Minibinder variants against a Thermococcaceae DUF4258 protein

The target is a DUF4258 domain-containing protein from Thermococcaceae.

Target sequence: MDFRKFVRLLDSGSISEILLTDHVKLRLKQRNVDPKLVEELLLKRQKALRGVEHQGGNRFKLTYVHPESRGMDLVIVVEARERKSKMRLTVITAFPQPASRRIRVSEDGEKC

Starting minibinder: MEVEITERYLVKGNKKYPVYIRRRRDGKRITYRVYYTFDGDAYDVYYAENKRELERFLRRLEREAKERGFELQ

Backbone model:
Amino acid sequence: MDFRKFVRLLDSGSISEILLTDHVKLRLKQRNVDPKLVEELLLKRQKALRGVEHQGGNRFKLTYVHPESRGMDLVIVVEARERKSKMRLTVITAFPQPASRRIRVSEDGEKC
Amino acid sequence: MEVEITERYLVKGNKKYPVYIRRRRDGKRITYRVYYTFDGDAYDVYYAENKRELERFLRRLEREAKERGFELQ
Repeated sequence: MDFRKFVRLLDSGSISEILLTDHVKLRLKQRNVDPKLVEELLLKRQKALRGVEHQGGNRFKLTYVHPESRGMDLVIVVEARERKSKMRLTVITAFPQPASRRIRVSEDGEKC
Repeated sequence: MEVEITERYLVKGNKKYPVYIRRRRDGKRITYRVYYTFDGDAYDVYYAENKRELERFLRRLEREAKERGFELQ
């Protein structure tokens, strides 16, 4: 799935299913990440989205403003598979990180 | 319901990175999202509640692009 199609389907809420395996749920618990929060961000809190990276193939790294932890992001990595006119998202991992990590330095080394 | 308005580009030498401007109508409300990148891989996302916010952001993006050696086309 290419980036453009993924973004179109995400923006329109064209998500047929969100899959979290028992293994992923256990890892999220160890990281103090609520699986219900992950689902809520993917389905409902589109305004919290701050970044999208296509990691190759069907994998996308999504960065959301963490709704419950000030100064933090919640990063969610998904595998997206198109089915008919919607997509199925499989959660690969999710983790909190400081929002300051979103700052990027240009190739010229200039600060923003 | 969803209408894509424009693609623009951030250009620096041989680099040409798309800027996706998505217009969404939800009833009578029209909102915008801007996906943009300076590295070609990781896209930042800006949400605009209306056209005025979109235009203000695009002017800010153009200024930030210039500081990084890019031109917004």

All structures and binding changes here come from a computational model assessing predicted interfaces, not from measurement.

The first mutant is Y35K, with the starting design as the template. Binder Tyr35, on strand 3, lies against the target's Val7, Asp11 and Val52 and hydrogen bonds to Asp11. Predicted binding is sharply reduced. No reliable bound arrangement emerges, probably because a flexible, charged lysine is a poor cover for two valines.

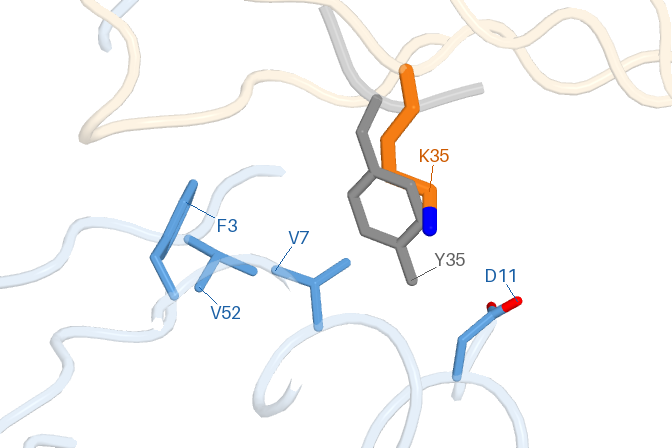
Y35K near target Phe3, Val7, Asp11 and Val52, with the old side chain gray, the new one orange and target residues blue. The close-ups each come from a single predicted structure, whose polar contacts are dashed; the discussion ignores those that don't recur across predictions.

R24V replaces a strand 2 arginine that hydrogen bonds to the backbone of target Asp11. Predicted binding is essentially unchanged, so the template stays. Valine only grazes Asp11 and binder Arg33 loses its bond to the backbone of target Gln46, while binder Met1 settles against target Ser12. The lost bonds may be minor, or offset by that gain.

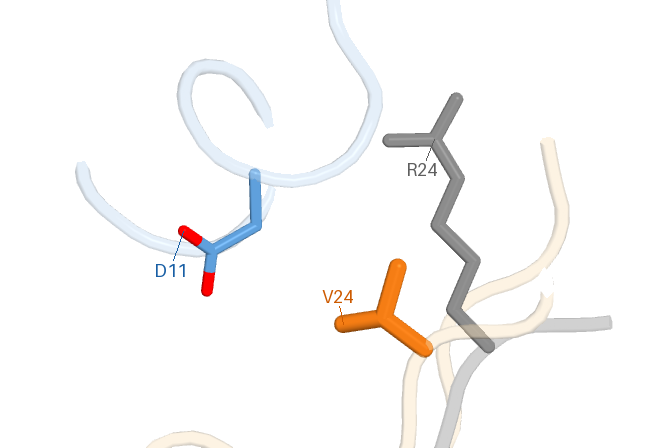
R24V beside target Asp11.

In D44N, the original strand 4 aspartate just brushes the target's Arg50 and Gly51. The replacement is predicted to strengthen binding, and this mutant becomes the template. Asparagine rests against target Arg104. Since removing an acid near arginines offers no obvious electrostatic benefit, the new packing is the likelier cause.

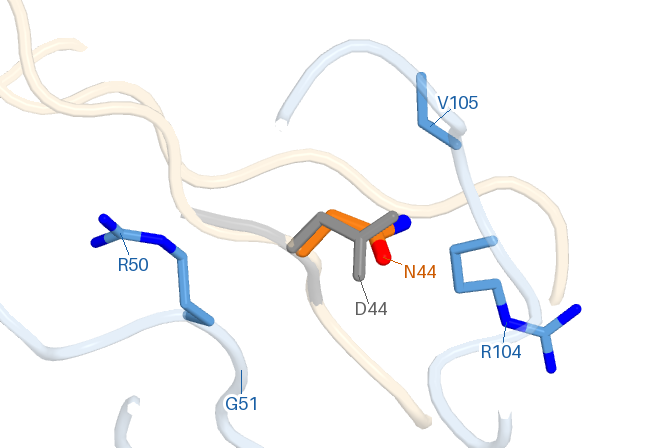
D44N with target Arg50, Gly51, Arg104 and Val105.

E67R reverses a charge on the binder's helix, where Glu67 has no consistent target partner. Predicted binding stays about level, and the template keeps glutamate. Arginine finds no partner either, which probably explains the indifference.

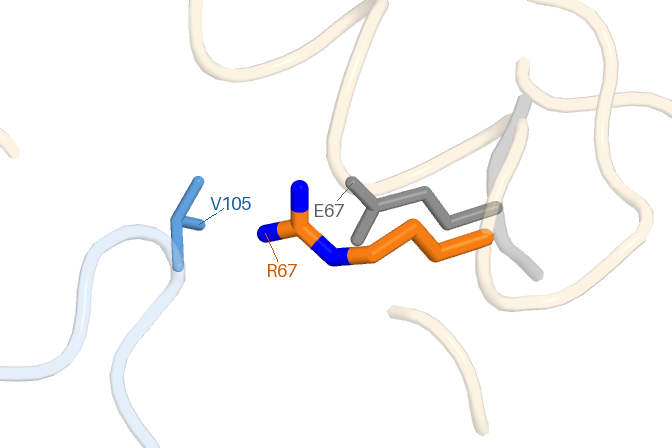
E67R shown with target Val105.

R60H alters another helix residue, an arginine in marginal contact with target Glu107. There is little change in predicted binding, and the replacement is not kept. Histidine lies against target Ser106 and Glu107 and hydrogen bonds to their backbone, so added contacts on this stretch need not bring a benefit.

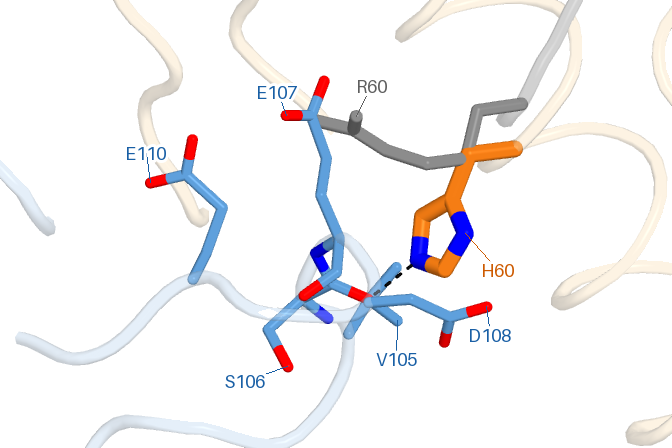
R60H alongside target Val105, Ser106, Glu107 and Asp108.

M1Y changes the binder's N-terminal methionine, which only skims target Ser12. Predicted binding is improved, and Tyr1 joins the template. The tyrosine has no stable target contact itself, but binder Tyr47 now meets target Gln46 and hydrogen bonds to its backbone. The benefit may therefore be indirect.

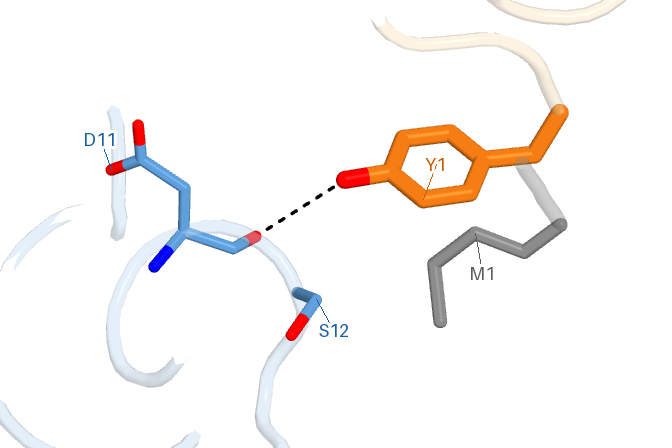
M1Y near target Asp11 and Ser12.

E7Q neutralizes a strand 1 glutamate that forms a salt bridge with target Arg4. Predicted binding is about the same, and Glu7 stays. Glutamine hardly reaches Arg4, and the binder's Phe38 and Arg60 lose their respective contacts with target Val105 and Glu107. The bridge seems dispensable when a similar polar residue stands in.

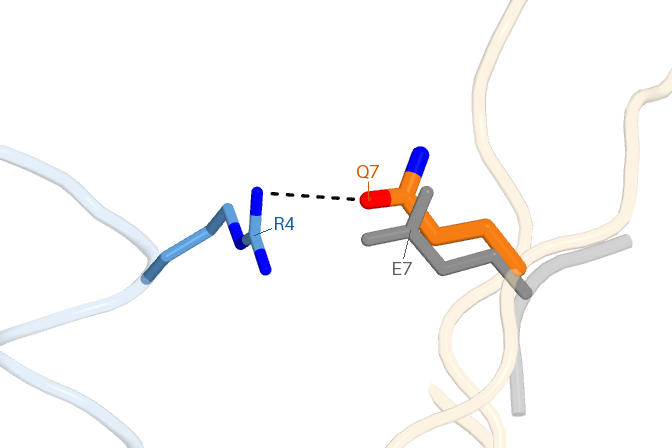
E7Q opposite target Arg4.

R60K returns to binder Arg60, which in the current template rests on target Val105 and Glu107. This replacement is predicted to weaken binding and is dropped. Lysine contacts target Ser106 instead and bonds to its backbone. Because histidine was tolerated on an earlier template, a flat side chain that reaches Glu107 may matter more than positive charge.

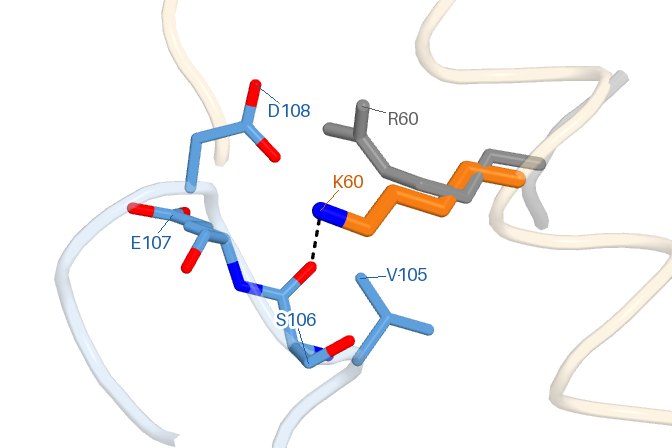
R60K with target Val105, Ser106, Glu107 and Asp108.

Y35H puts a smaller ring in place of binder Tyr35, which here touches target Val7 and hydrogen bonds to Asp11. Predicted binding falls steeply, so the tyrosine stays. The model cannot place this mutant with confidence. Like lysine, histidine probably cannot supply both the nonpolar cover and a well-placed hydrogen bond.

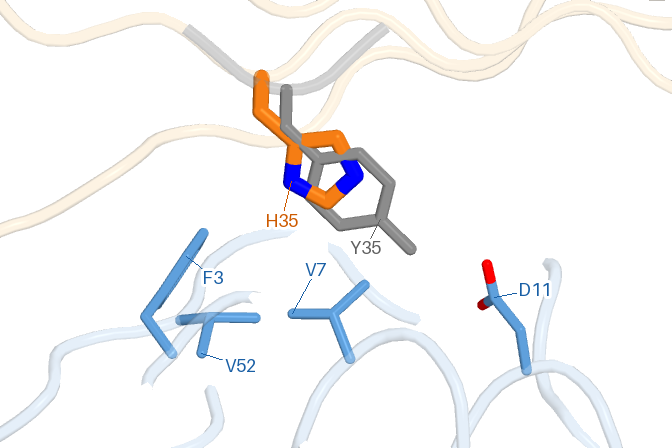
Y35H among target Phe3, Val7, Asp11 and Val52.

Y43P falls on strand 4, where binder Tyr43 leans on target Phe3 and shares a backbone hydrogen bond with target Val52. Predicted binding is greatly reduced, and the mutant is set aside. No dependable complex is found. Proline lacks both an aromatic ring and a backbone NH, so it likely disrupts the packing and the strand pairing together.

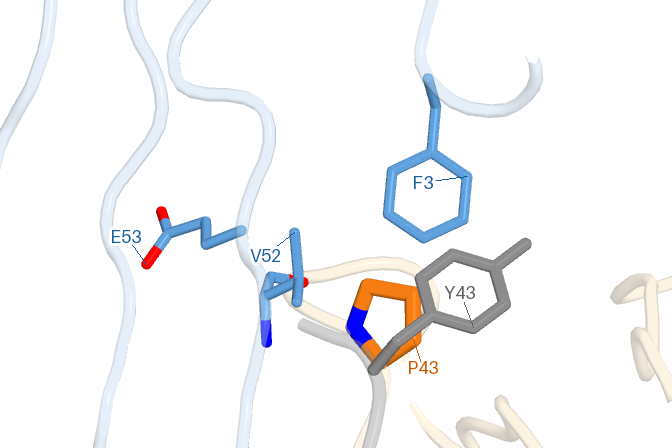
Y43P next to target Phe3, Val52 and Glu53.

R33L replaces a strand 3 arginine that lies against target Asp11 and Gln46, forming a salt bridge with the first and a hydrogen bond with the second. Predicted binding is reduced, and the template retains Arg33. Leucine makes only glancing contact with either. Binder Tyr36 and Asn44 also lose contacts with the target stretch from Ile103 to Val105. A shorter, nonpolar side chain seems ill suited to two polar partners.

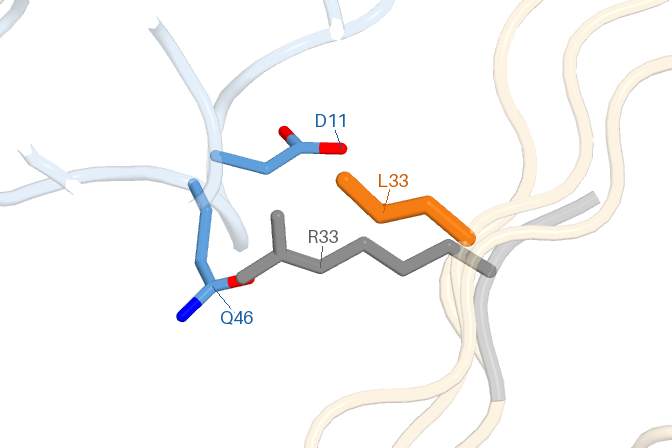
R33L facing target Asp11 and Gln46.

Y43M exchanges binder Tyr43, the partner of target Phe3 and Val52, for a flexible nonpolar residue. It is predicted to weaken binding severely and is not carried forward. Methionine keeps both the Phe3 contact and the backbone bond, so the contacts do not explain the loss. Together with the proline result, it suggests that the tyrosine side chain itself matters, perhaps through ring-to-ring packing.

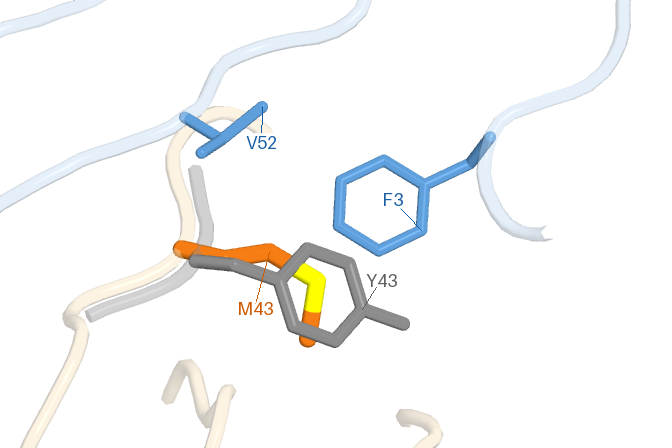
Y43M with target Phe3 and Val52.

E7F places an aromatic ring where binder Glu7 pairs with target Arg4. Predicted binding is reduced, leaving the template as it is. Phenylalanine lies against Arg4 with no salt bridge, and binder Arg60 loses touch with target Glu107. Given that glutamine was tolerated, added bulk or lost polarity is a likelier cause than lost charge alone.

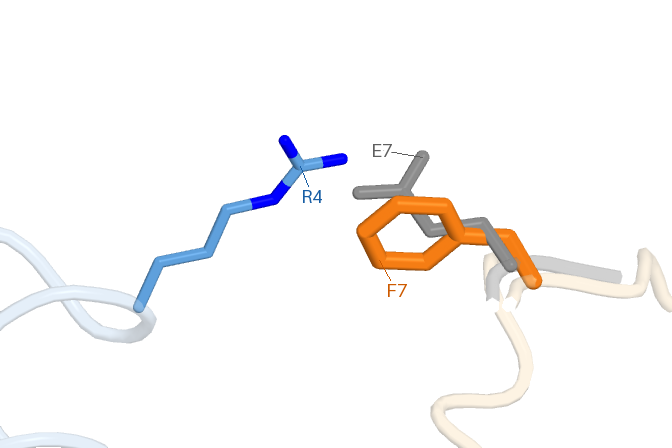
E7F beside target Arg4.

D41K reverses the charge of a binder loop aspartate that sits loosely by the target's Val52, Glu53 and His54. Predicted binding improves, making this the new template. Lysine lies along Glu53 and forms a salt bridge with it. Turning a likely repulsion into an attraction apparently outweighs the contacts lost between binder Tyr47 and target Gln46, and between binder Arg60 and target Val105.

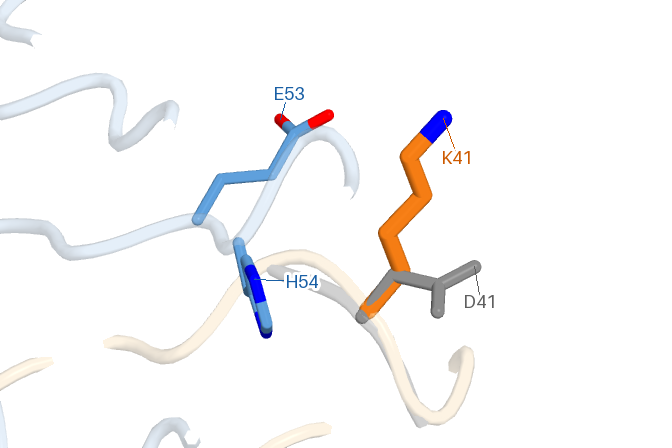
D41K near target Glu53 and His54.

V45W enlarges a strand 4 valine that fits against target Leu49, Arg50 and Gly51 and pairs its backbone with that of Arg50. The result is a large drop in predicted binding, so Val45 stays. Tryptophan keeps the backbone bond and reaches target Val7 and Val52, but leaves Gly51. Binder Tyr20 comes off target Phe3 and gains a hydrogen bond to Arg4. The bulky ring probably forces the neighboring surfaces into a poorer fit.

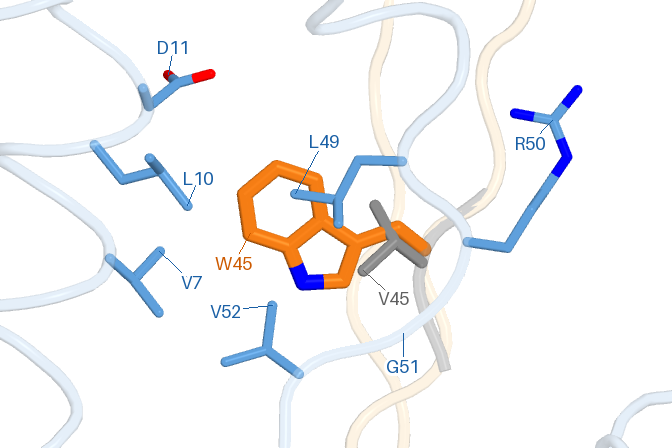
V45W among target Val7, Leu49, Arg50, Gly51 and Val52.

V45E puts an acid at the same binder site, against target Leu49, Arg50 and Gly51. Predicted binding is strongly reduced, and the template is unaltered. The mutant has no convincing docked structure, plausibly because burying a carboxylate beside the paired strands is costly.

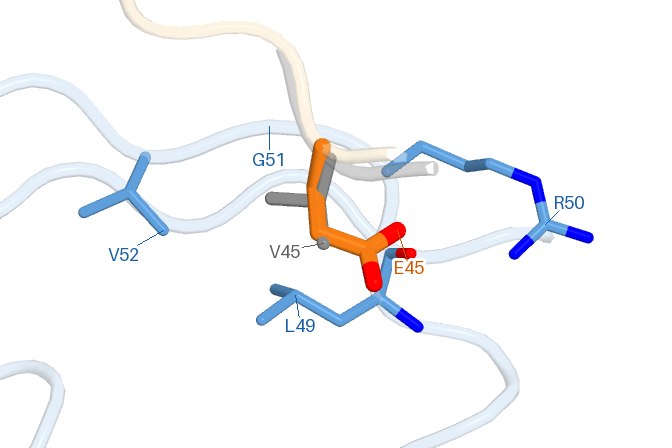
V45E with target Leu49, Arg50, Gly51 and Val52.

R22V shortens a strand 2 arginine that contacts target Arg8 and Asp11 and forms a salt bridge with the latter. Predicted binding is greatly improved, and the replacement is kept. Valine still touches Asp11. Binder Tyr1 now pairs its backbone with target Ser12, while binder Val3 meets target Asp11 and bonds through its backbone to target Arg8. Removing a long, positive side chain beside Arg8 may let the binder's N-terminus close in. That seems to outweigh losing the salt bridge, binder Arg24's bond to the Asp11 backbone, and the contacts of binder Phe38 and Ala42 with target Val105 and Glu53.

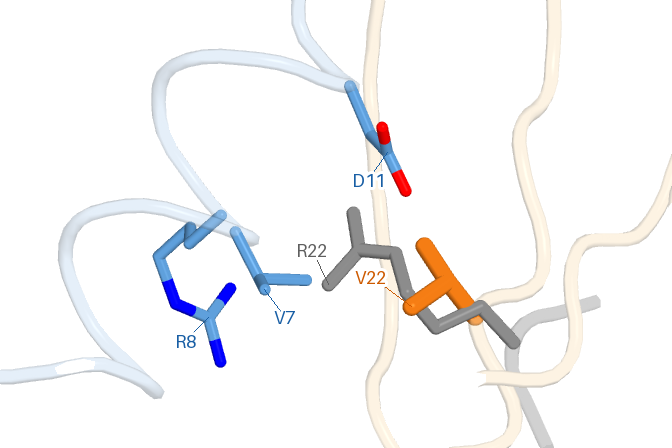
R22V near target Val7, Arg8 and Asp11.

The best design overall is M1Y/R22V/D41K/D44N, with predicted binding far stronger than that of the start.

Final sequence: YEVEITERYLVKGNKKYPVYIVRRRDGKRITYRVYYTFDGKAYNVYYAENKRELERFLRRLEREAKERGFELQ

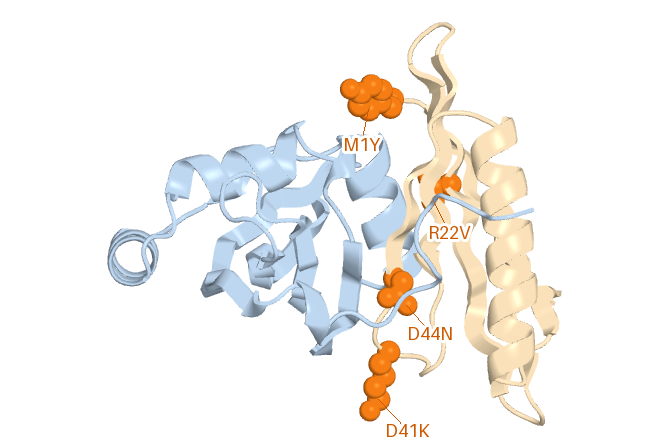
The whole final complex, with the target pale blue, the binder pale orange and side chains that differ from the start as orange spheres.

Against this target, the predictions favor a binder whose strand 4 pairs with the target backbone at Arg50 and Val52. Three binder side chains appear to carry the interface: Tyr43 against target Phe3, a compact, nonpolar Val45 against target Leu49 to Gly51, and Tyr35 covering target Val7 while bonding to Asp11. Every replacement tried at these positions is heavily penalized, so avoid losing either tyrosine or adding bulk or charge at position 45.

Around that core, the predictions favor binder Arg33 facing target Asp11 and Gln46, a polar residue at position 7 facing target Arg4, and arginine or histidine over lysine at 60. At position 22 they prefer a small valine to arginine, even at the cost of a salt bridge. They also prefer Tyr1 at the N-terminus, and Lys41 and Asn44 over the original aspartates, although the contacts first seen for those two are not evident in the final modelled interface.